Substitutions in a minibinder against the PLK4 POLO box domain

The target was the POLO box domain of serine/threonine-protein kinase PLK4 from Aedes aegypti.

Target sequence: AMKKCTIAGVGTAVQLSQGVVQVQFLDGATLSLIPIEQGGGVTFSPAVGSPLQHYSTQDNDALLPASLREKIGQMPAILRELNA

Starting binder sequence: LEELLDRFERAVRSPRFRRYLRRLARAIRRFREVLREMGVENLPKFVQLGFNNVYIAAMQPNPNPRIVHRGFERMLRAAQRALREWRRRRRRRR

Here is the predicted structure of the unmutated complex.
């Protein structure tokens, strides 16, 4: 991992050498942000044991589960700490 | 979001982005205008995701300036569409 941080009350984030940012949330959800040169979008699992699914930056919030939309809203704070 | 945008703006001022500096500066100003008018809370999450994807690409050790510029412009176009739709909904309320 190139960078790592822990955000109290939220979880742990790492940035891998290829630029992917992975977040393990305290509630069991996991999220990987994909750099645009690797296709962009996000892979997301809403809970421990749930399969990972990929969501793109298509034009419609309705295609994003509510749990994912909540985590996307938290990402600016997480990325701020990761690059601190 | 605004703090990340400030960091993004600083990152693209580096020599690596020199060929795209003016275009990126203009695009960033336009994105700030979208955020100022509609607010971060009204910005669709898929647009925020698009910005996040561009941001992490720009912050990696060896960013590709052309791809970062193109990605930011695509995200901006989505943001501007969202703004136009948001304005249309406001007009219906009189």
């Amino acid at each position: 991992a190139m960078k790592k941080c822990t955000i109290a009350g939220v979880g742990t984030a790492v940035q891998l050498s290829q630029g992917v940012v992975q977040v393990q949330f305290l509630d069991g959800a996991t999220l990987s942000l994909i750099p645009i040169e690797q296709g962009g979008g996000v892979t997301f699992s809403p809970a421990v044991g749930s399969p990972l699914q990929h969501y793109s930056t298509q034009d419609n919030d309705a295609l994003l589960p509510a749990s994912l939309r909540e985590k996307i809203g938290q990402m600016p704070a997480i990325l701020r700490e990761l690059n601190a | 979001l605004e703090e990340l945008l400030d960091r993004f703006e600083r990152a693209v001022r580096s020599p690596r982005f020199r060929r795209y500096l003016r275009r990126l500066a203009r695009a960033i100003r336009r994105f700030r205008e979208v955020l100022r008018e509609m607010g971060v809370e009204n910005l669709p999450k898929f647009v925020q995701l698009g910005f996040n994807n561009v941001y992490i690409a720009a912050m990696q050790p060896n960013p590709n300036p052309r791809i970062v510029h193109r990605g930011f412009e695509r995200m901006l176009r989505a943001a501007q569409r969202a703004l136009r739709e948001w304005r249309r909904r406001r007009r219906r309320r009189r």

Nothing was measured at the bench; all structures and effects on binding are computed predictions.

Mutant 1. R81Y left predicted binding about the same as that of the starting design, which remained the template. Arg81, on binder helix 4, had formed a salt bridge with target Asp59, whereas the uncharged tyrosine found no lasting partner. The charge pair apparently contributed little.

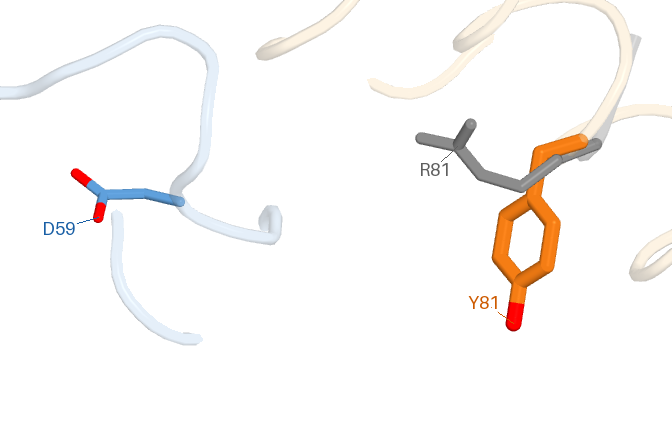
R81Y beside target Asp59, with the old side chain in gray, the new one in orange and the target in blue. Throughout, dashed lines are the polar contacts of just the one model drawn; the text follows the consensus of the predictions, so the two can differ.

Mutant 2. R81E was predicted to be harmless but no help, and was not kept. Reversing the charge removed the salt bridge to target Asp59, and the glutamate made no consistent contact. With basic, aromatic and acidic residues faring alike, binder position 81 seemed peripheral.

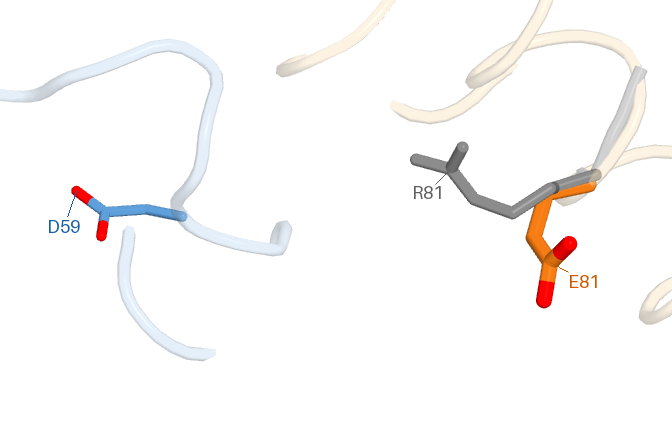
R81E beside target Asp59.

Mutant 3. P61L came out far behind in the prediction and was dropped. Pro61, in the binder loop between helices 3 and 4, had rested against target Met2. The mutant could not be placed reliably on the target, leaving no new contacts to compare. Proline restricts the backbone, so it may have held the loop in a shape needed for docking.

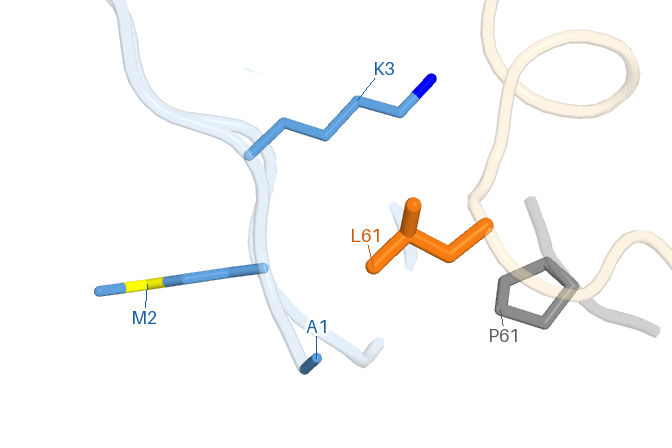
P61L with target Ala1, Met2 and Lys3.

Mutant 4. N53Y weakened predicted binding, and the template stood. Asn53, on binder helix 3, had hydrogen-bonded to the backbone of target Ile34 and Gly41. Tyrosine kept only the Gly41 bond while lying against target Leu33, Ile34, Ile36 and Gly41, and binder Leu49 lost its hold on target Gly41 and Val42. A compact amide probably suited this stretch of backbone better than a ring large enough to disturb its neighbors.

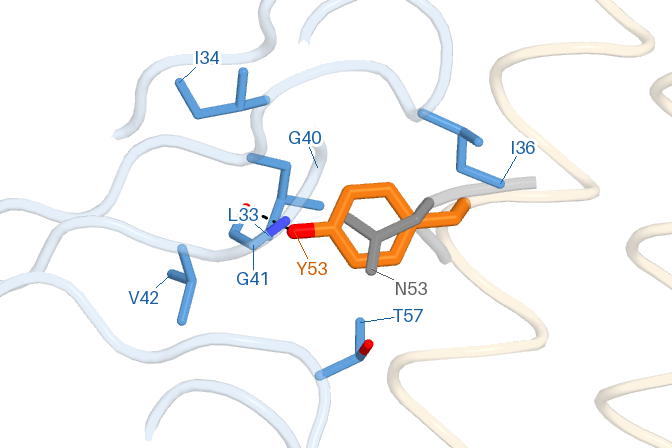
N53Y with target Leu33, Ile34, Ile36, Gly41 and Val42.

Mutant 5. K45F came out level with the template and was set aside. At this helix 3 position, both residues leaned on target Arg69 and Ile72 and used their own backbone to hydrogen-bond with target Asp61. The ring also touched Asp61, to no net benefit. Lysine's charge therefore looked dispensable, with either a carbon chain or a ring able to supply the packing.

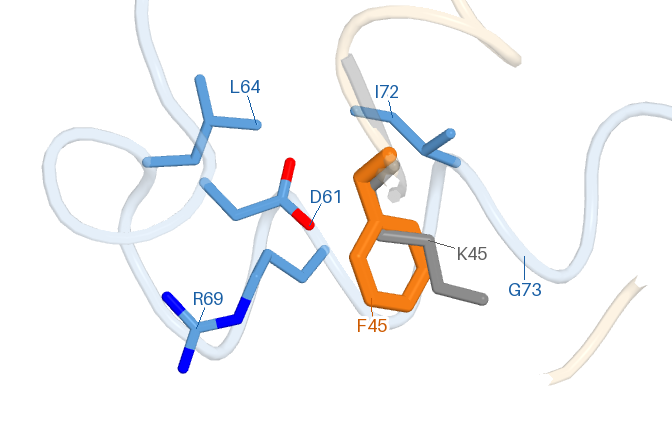
K45F with target Asp61, Arg69 and Ile72.

Mutant 6. Q60N made no appreciable difference to predicted binding and was not adopted. Gln60, in the binder loop after helix 3, had touched target Gly19 and hydrogen-bonded to Glu37. Asparagine, one methylene shorter, only grazed target Ser17, Gln18 and Gly19. The lost bond seemed to be worth little, as is common where water can replace a polar partner.

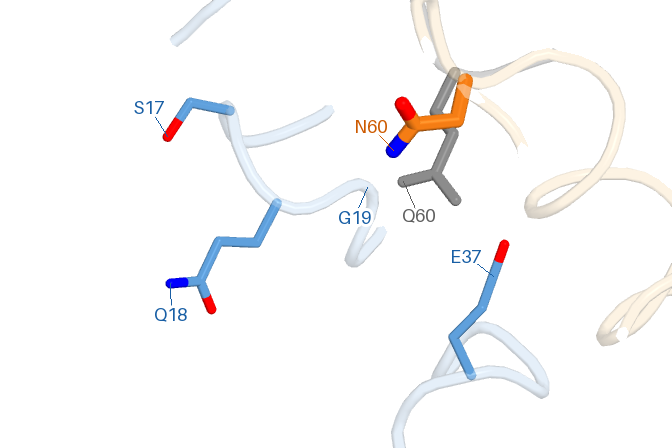
Q60N with target Ser17, Gln18, Gly19 and Glu37.

Mutant 7. I67N was predicted to be neutral, leaving the template unchanged. Ile67, on binder helix 4, had sat against target Ile36 and Glu37, and the polar asparagine retained only Glu37. Hydrophobic contact with Ile36 from this position appeared optional.

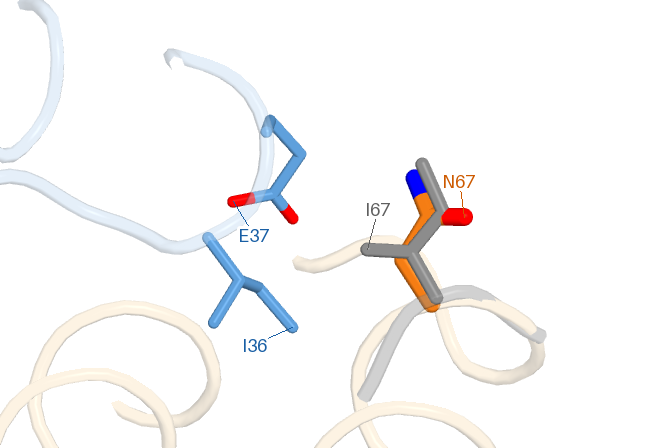
I67N with target Ile36 and Glu37.

Mutant 8. R7F+A57R was expected to reduce affinity and was discarded. On binder helix 1, Phe7 still lay against target Arg80 but could not reproduce arginine's hydrogen bonds to the backbone of Arg80 and Asn83. Binder Glu3 and Leu4 also stopped packing against Arg80. On helix 3, Arg57 exchanged alanine's contact with target Ile36 for a salt bridge to Glu37. Either substitution, or both, could have caused the setback.

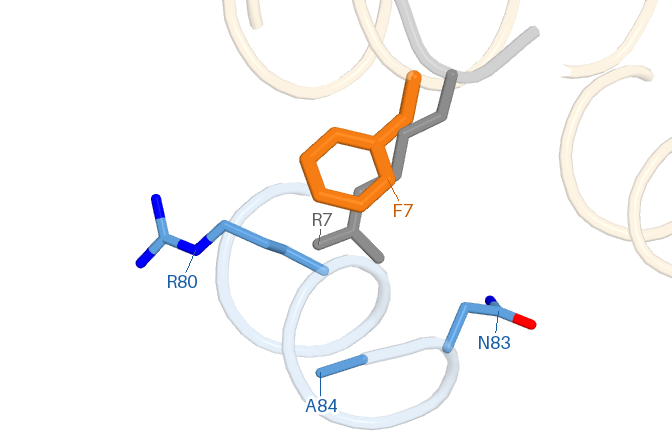
R7F with target Arg80, Asn83 and Ala84.

Mutant 9. F46R probably weakened predicted binding and was not kept. Phe46, near the start of binder helix 3, had covered target loop residues Gln58, Asp59 and Asn60. Arginine lay against target Thr57 instead, while the binder backbone kept its bond to Asp61. No salt bridge formed despite the nearby aspartates, so the charge may have offered little in return for the ring's packing.

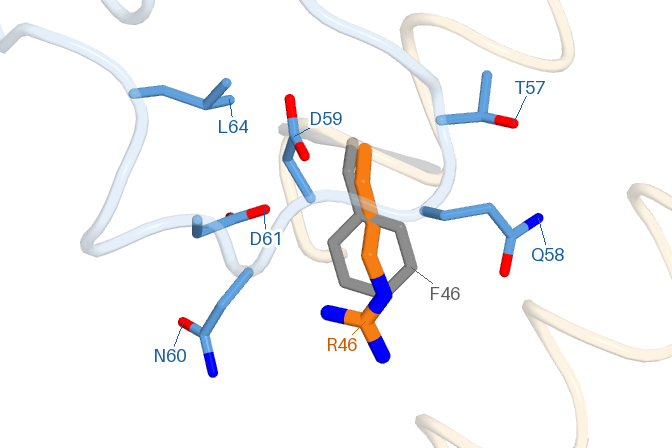
F46R with target Thr57 through Asp61 and Leu64.

Mutant 10. F46I+G50M came out ahead in the prediction and became the template. Binder Ile46 preserved the backbone bond to target Asp61 and nestled against Thr57, Asp61 and Leu64. One helical turn along, Met50 packed against target Thr57, which glycine had scarcely reached. Binder Pro44 also gained contact with Asp61. Isoleucine may have fitted better beside the nonpolar Leu64, and replacing glycine may have filled space and steadied the helix, but neither substitution was tested alone.

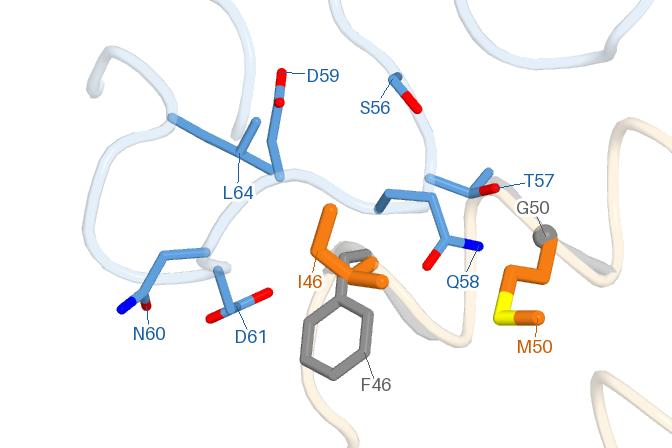
F46I+G50M with target Ser56 through Asp61 and Leu64.

Mutant 11. I46H fell slightly behind the new template in the prediction, so Ile46 stayed. Histidine added hydrogen bonding to target Asp61, but its packing shifted from target Thr57, Asp61 and Leu64 to Asp59 and Asn60. The polar bonds apparently did not quite repay the loss of isoleucine's nonpolar fit.

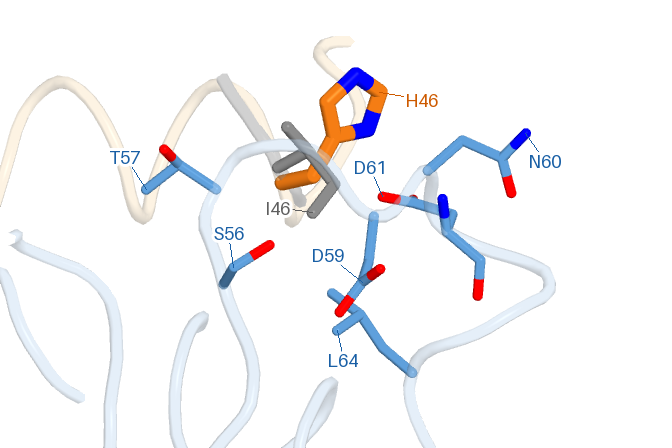
I46H with target Thr57, Asp59, Asn60, Asp61 and Leu64.

Mutant 12. M50Q was expected to leave affinity about the same, and methionine was retained. Glutamine, similar in length but polar, met target Thr57 just as methionine had. Whatever binder position 50 contributed seemed to depend more on reach or helix stability than on hydrophobicity.

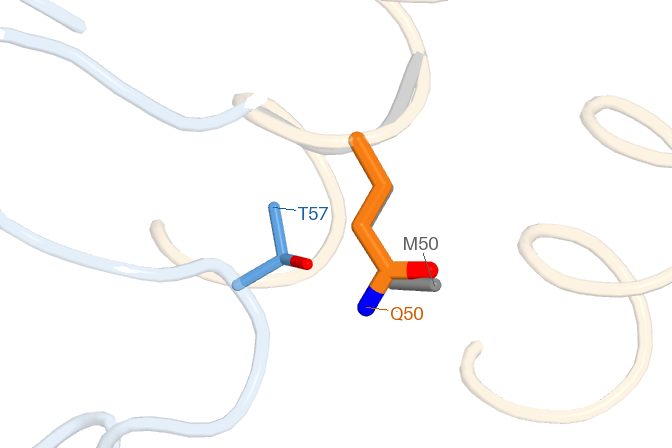
M50Q beside target Thr57.

Mutant 13. I46R+Q48I tied with the template in the prediction and was not carried forward. Binder Arg46 touched target Thr57 and hydrogen-bonded to its backbone, but gave up packing against Asp61 and Leu64. Also on helix 3, Ile48 settled onto target Ile72 and Pro76, where glutamine had only brushed Ile72 and Gly73. Given mutant 9, a hydrophobic gain at position 48 may have offset a loss at 46, although the effects were not separated.

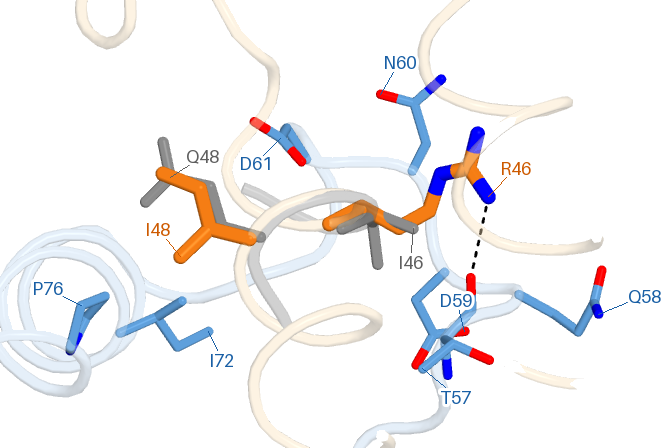
I46R+Q48I with target Thr57, Asp61, Ile72 and Pro76.

Mutant 14. I56Q made predicted binding stronger and joined the template. Ile56, on binder helix 3, had contacted target Val21, Leu33, Ile34, Pro35 and Leu79. Glutamine kept only Val21 from that nonpolar group but hydrogen-bonded to target Gln15 and Asn83, while binder Arg7 and Tyr55 lost their bonds to Asn83. The position seemed to lie at the polar rim of a hydrophobic patch, where glutamine could pack with its stem and bond with its tip.

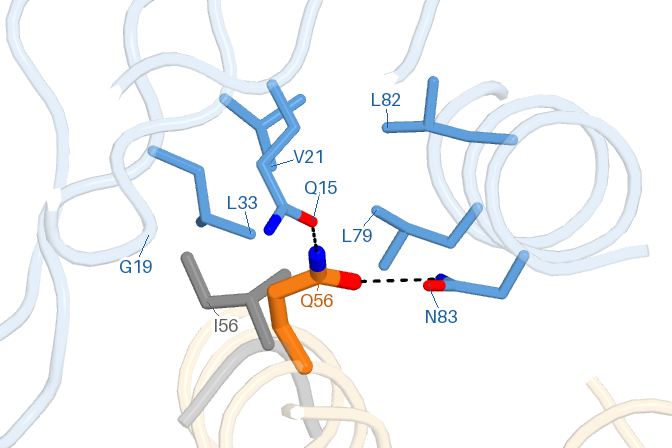
I56Q with target Gln15, Val21, Leu33, Leu79 and Asn83.

Mutant 15. N52L was expected to enhance affinity and was carried forward. Asn52, in the middle of binder helix 3, had pressed a polar amide against target Leu33 and Leu79 without hydrogen-bonding to the target. Leucine kept both contacts and added target Met75 and Pro76. A nonpolar side chain of similar size probably matched this greasy surface better and avoided the cost of stripping water from an amide.

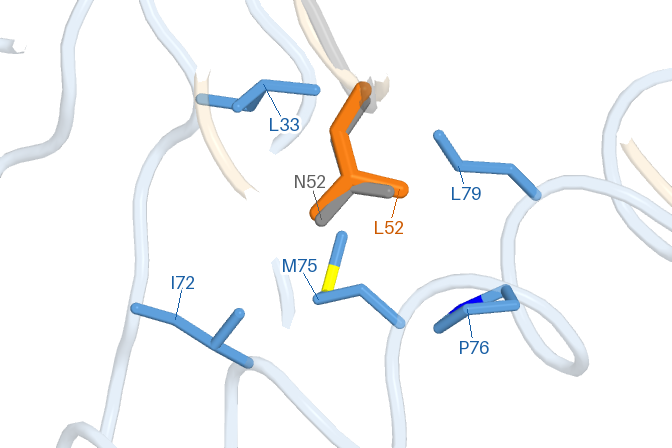
N52L with target Leu33, Met75, Pro76 and Leu79.

Mutant 16. With Q56I+M59L, predicted binding was about unchanged, and the template stood. Binder Ile56 recovered its earlier hydrophobic contacts at the expense of the bonds to target Gln15 and Asn83. At the end of helix 3, Leu59 only skimmed Asn83, against which methionine had packed, while binder Tyr55 regained its bond to that residue. Undoing I56Q thus carried no evident penalty alongside Leu52 and Leu59, suggesting that glutamine's advantage depended on its surroundings.

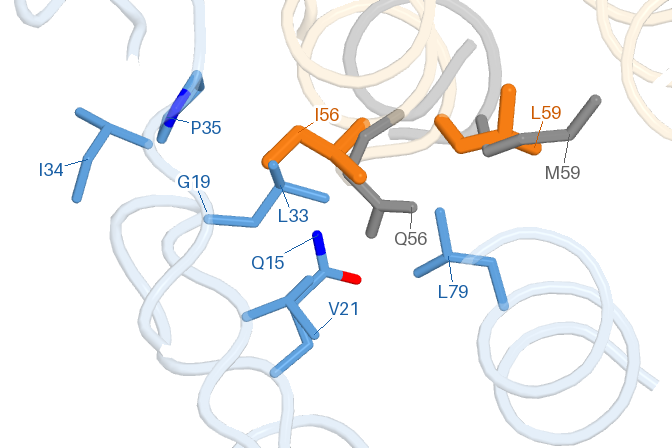
Q56I+M59L with target Gln15, Val21, Leu33, Ile34, Pro35 and Leu79.

Mutant 17. L4Y+L49V was predicted to be very harmful and was rejected. On binder helix 1, Tyr4 held on to target Pro76 and Arg80 but traded Leu79 for Ala77. On helix 3, Val49 kept target Gly41 and Val42 but traded Thr57 for Ile72. Tyrosine may have been too bulky, or the shorter, beta-branched valine a poorer fit for both the site and the helix. These modest contact changes did not explain so large a drop or show which substitution caused it.

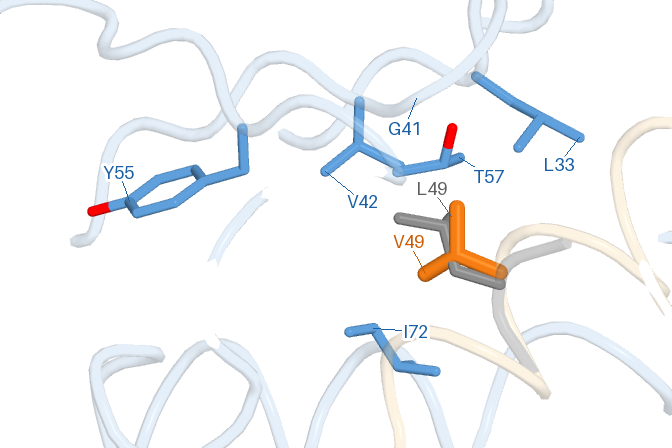
L49V with target Gly41, Val42, Thr57 and Ile72.

Mutant 18. R90A came out neither ahead nor behind in the prediction and was not kept. Neither residue at this helix 4 position engaged the target consistently. Elsewhere, binder Gln56 lost its bonds to target Gln15 and Asn83, while binder Tyr55 and Arg7 gained bonds to the target, hinting that this polar network had comparable alternative arrangements.

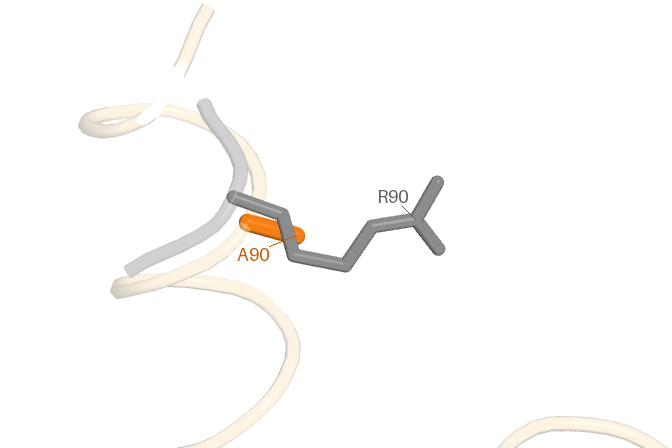
R90A, with no target residue near enough to be drawn.

Mutant 19. E85R was predicted to be harmless, with no gain to change the template. Neither glutamate nor arginine at this helix 4 site made lasting contact with the target, which probably explained why the charge reversal went unfelt.

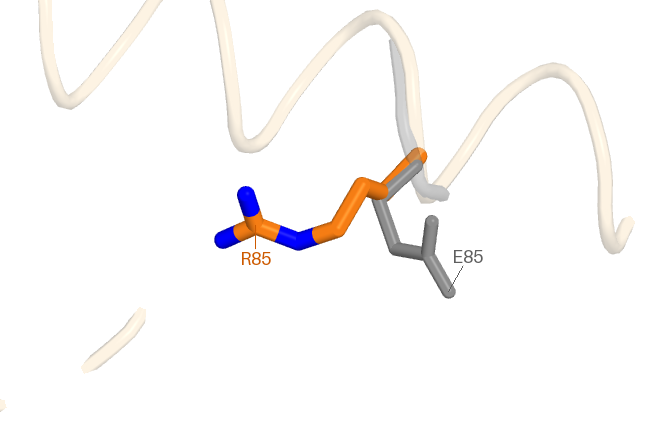
E85R, with no target residue close enough to show.

The best design was mutant 15, carrying F46I+G50M+N52L+I56Q. Its predicted binding was far stronger than that of the starting design, and its interface was modelled with confidence.

Final binder sequence: LEELLDRFERAVRSPRFRRYLRRLARAIRRFREVLREMGVENLPKIVQLMFLNVYQAAMQPNPNPRIVHRGFERMLRAAQRALREWRRRRRRRR

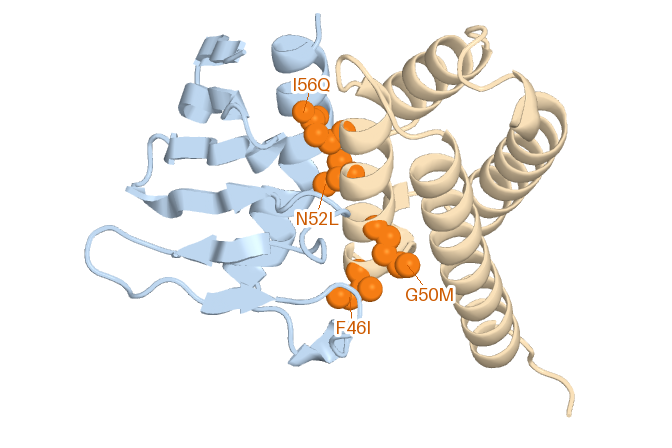
The final complex, with the target in pale blue, the binder in pale orange and the side chains changed from the start as orange spheres.

Overall, the predictions favored an interface carried by binder helix 3. They preferred leucine at position 52 against target Leu33, Met75, Pro76 and Leu79, and a small amide at 53 to bond with the backbone of target Ile34 and Gly41. They also favored isoleucine at 46, beside target Thr57 and Leu64, together with a long side chain at 50, either methionine or glutamine. At 56, glutamine reaching target Gln15 and Asn83 was predicted to be helpful, though isoleucine did as well in a later combination. Binder positions 45, 60, 67, 81, 85 and 90 tolerated the substitutions tried.

The predictions argued most strongly against replacing binder Pro61 with leucine, or Leu4 and Leu49 together with tyrosine and valine. They also disfavored a bulky ring at 53, the R7F+A57R pair and, more mildly or less certainly, histidine or arginine at 46. An added salt bridge or hydrogen bond was not enough in itself; the favored designs put aliphatic side chains on the target's nonpolar surface and amides where polar partners lay within reach.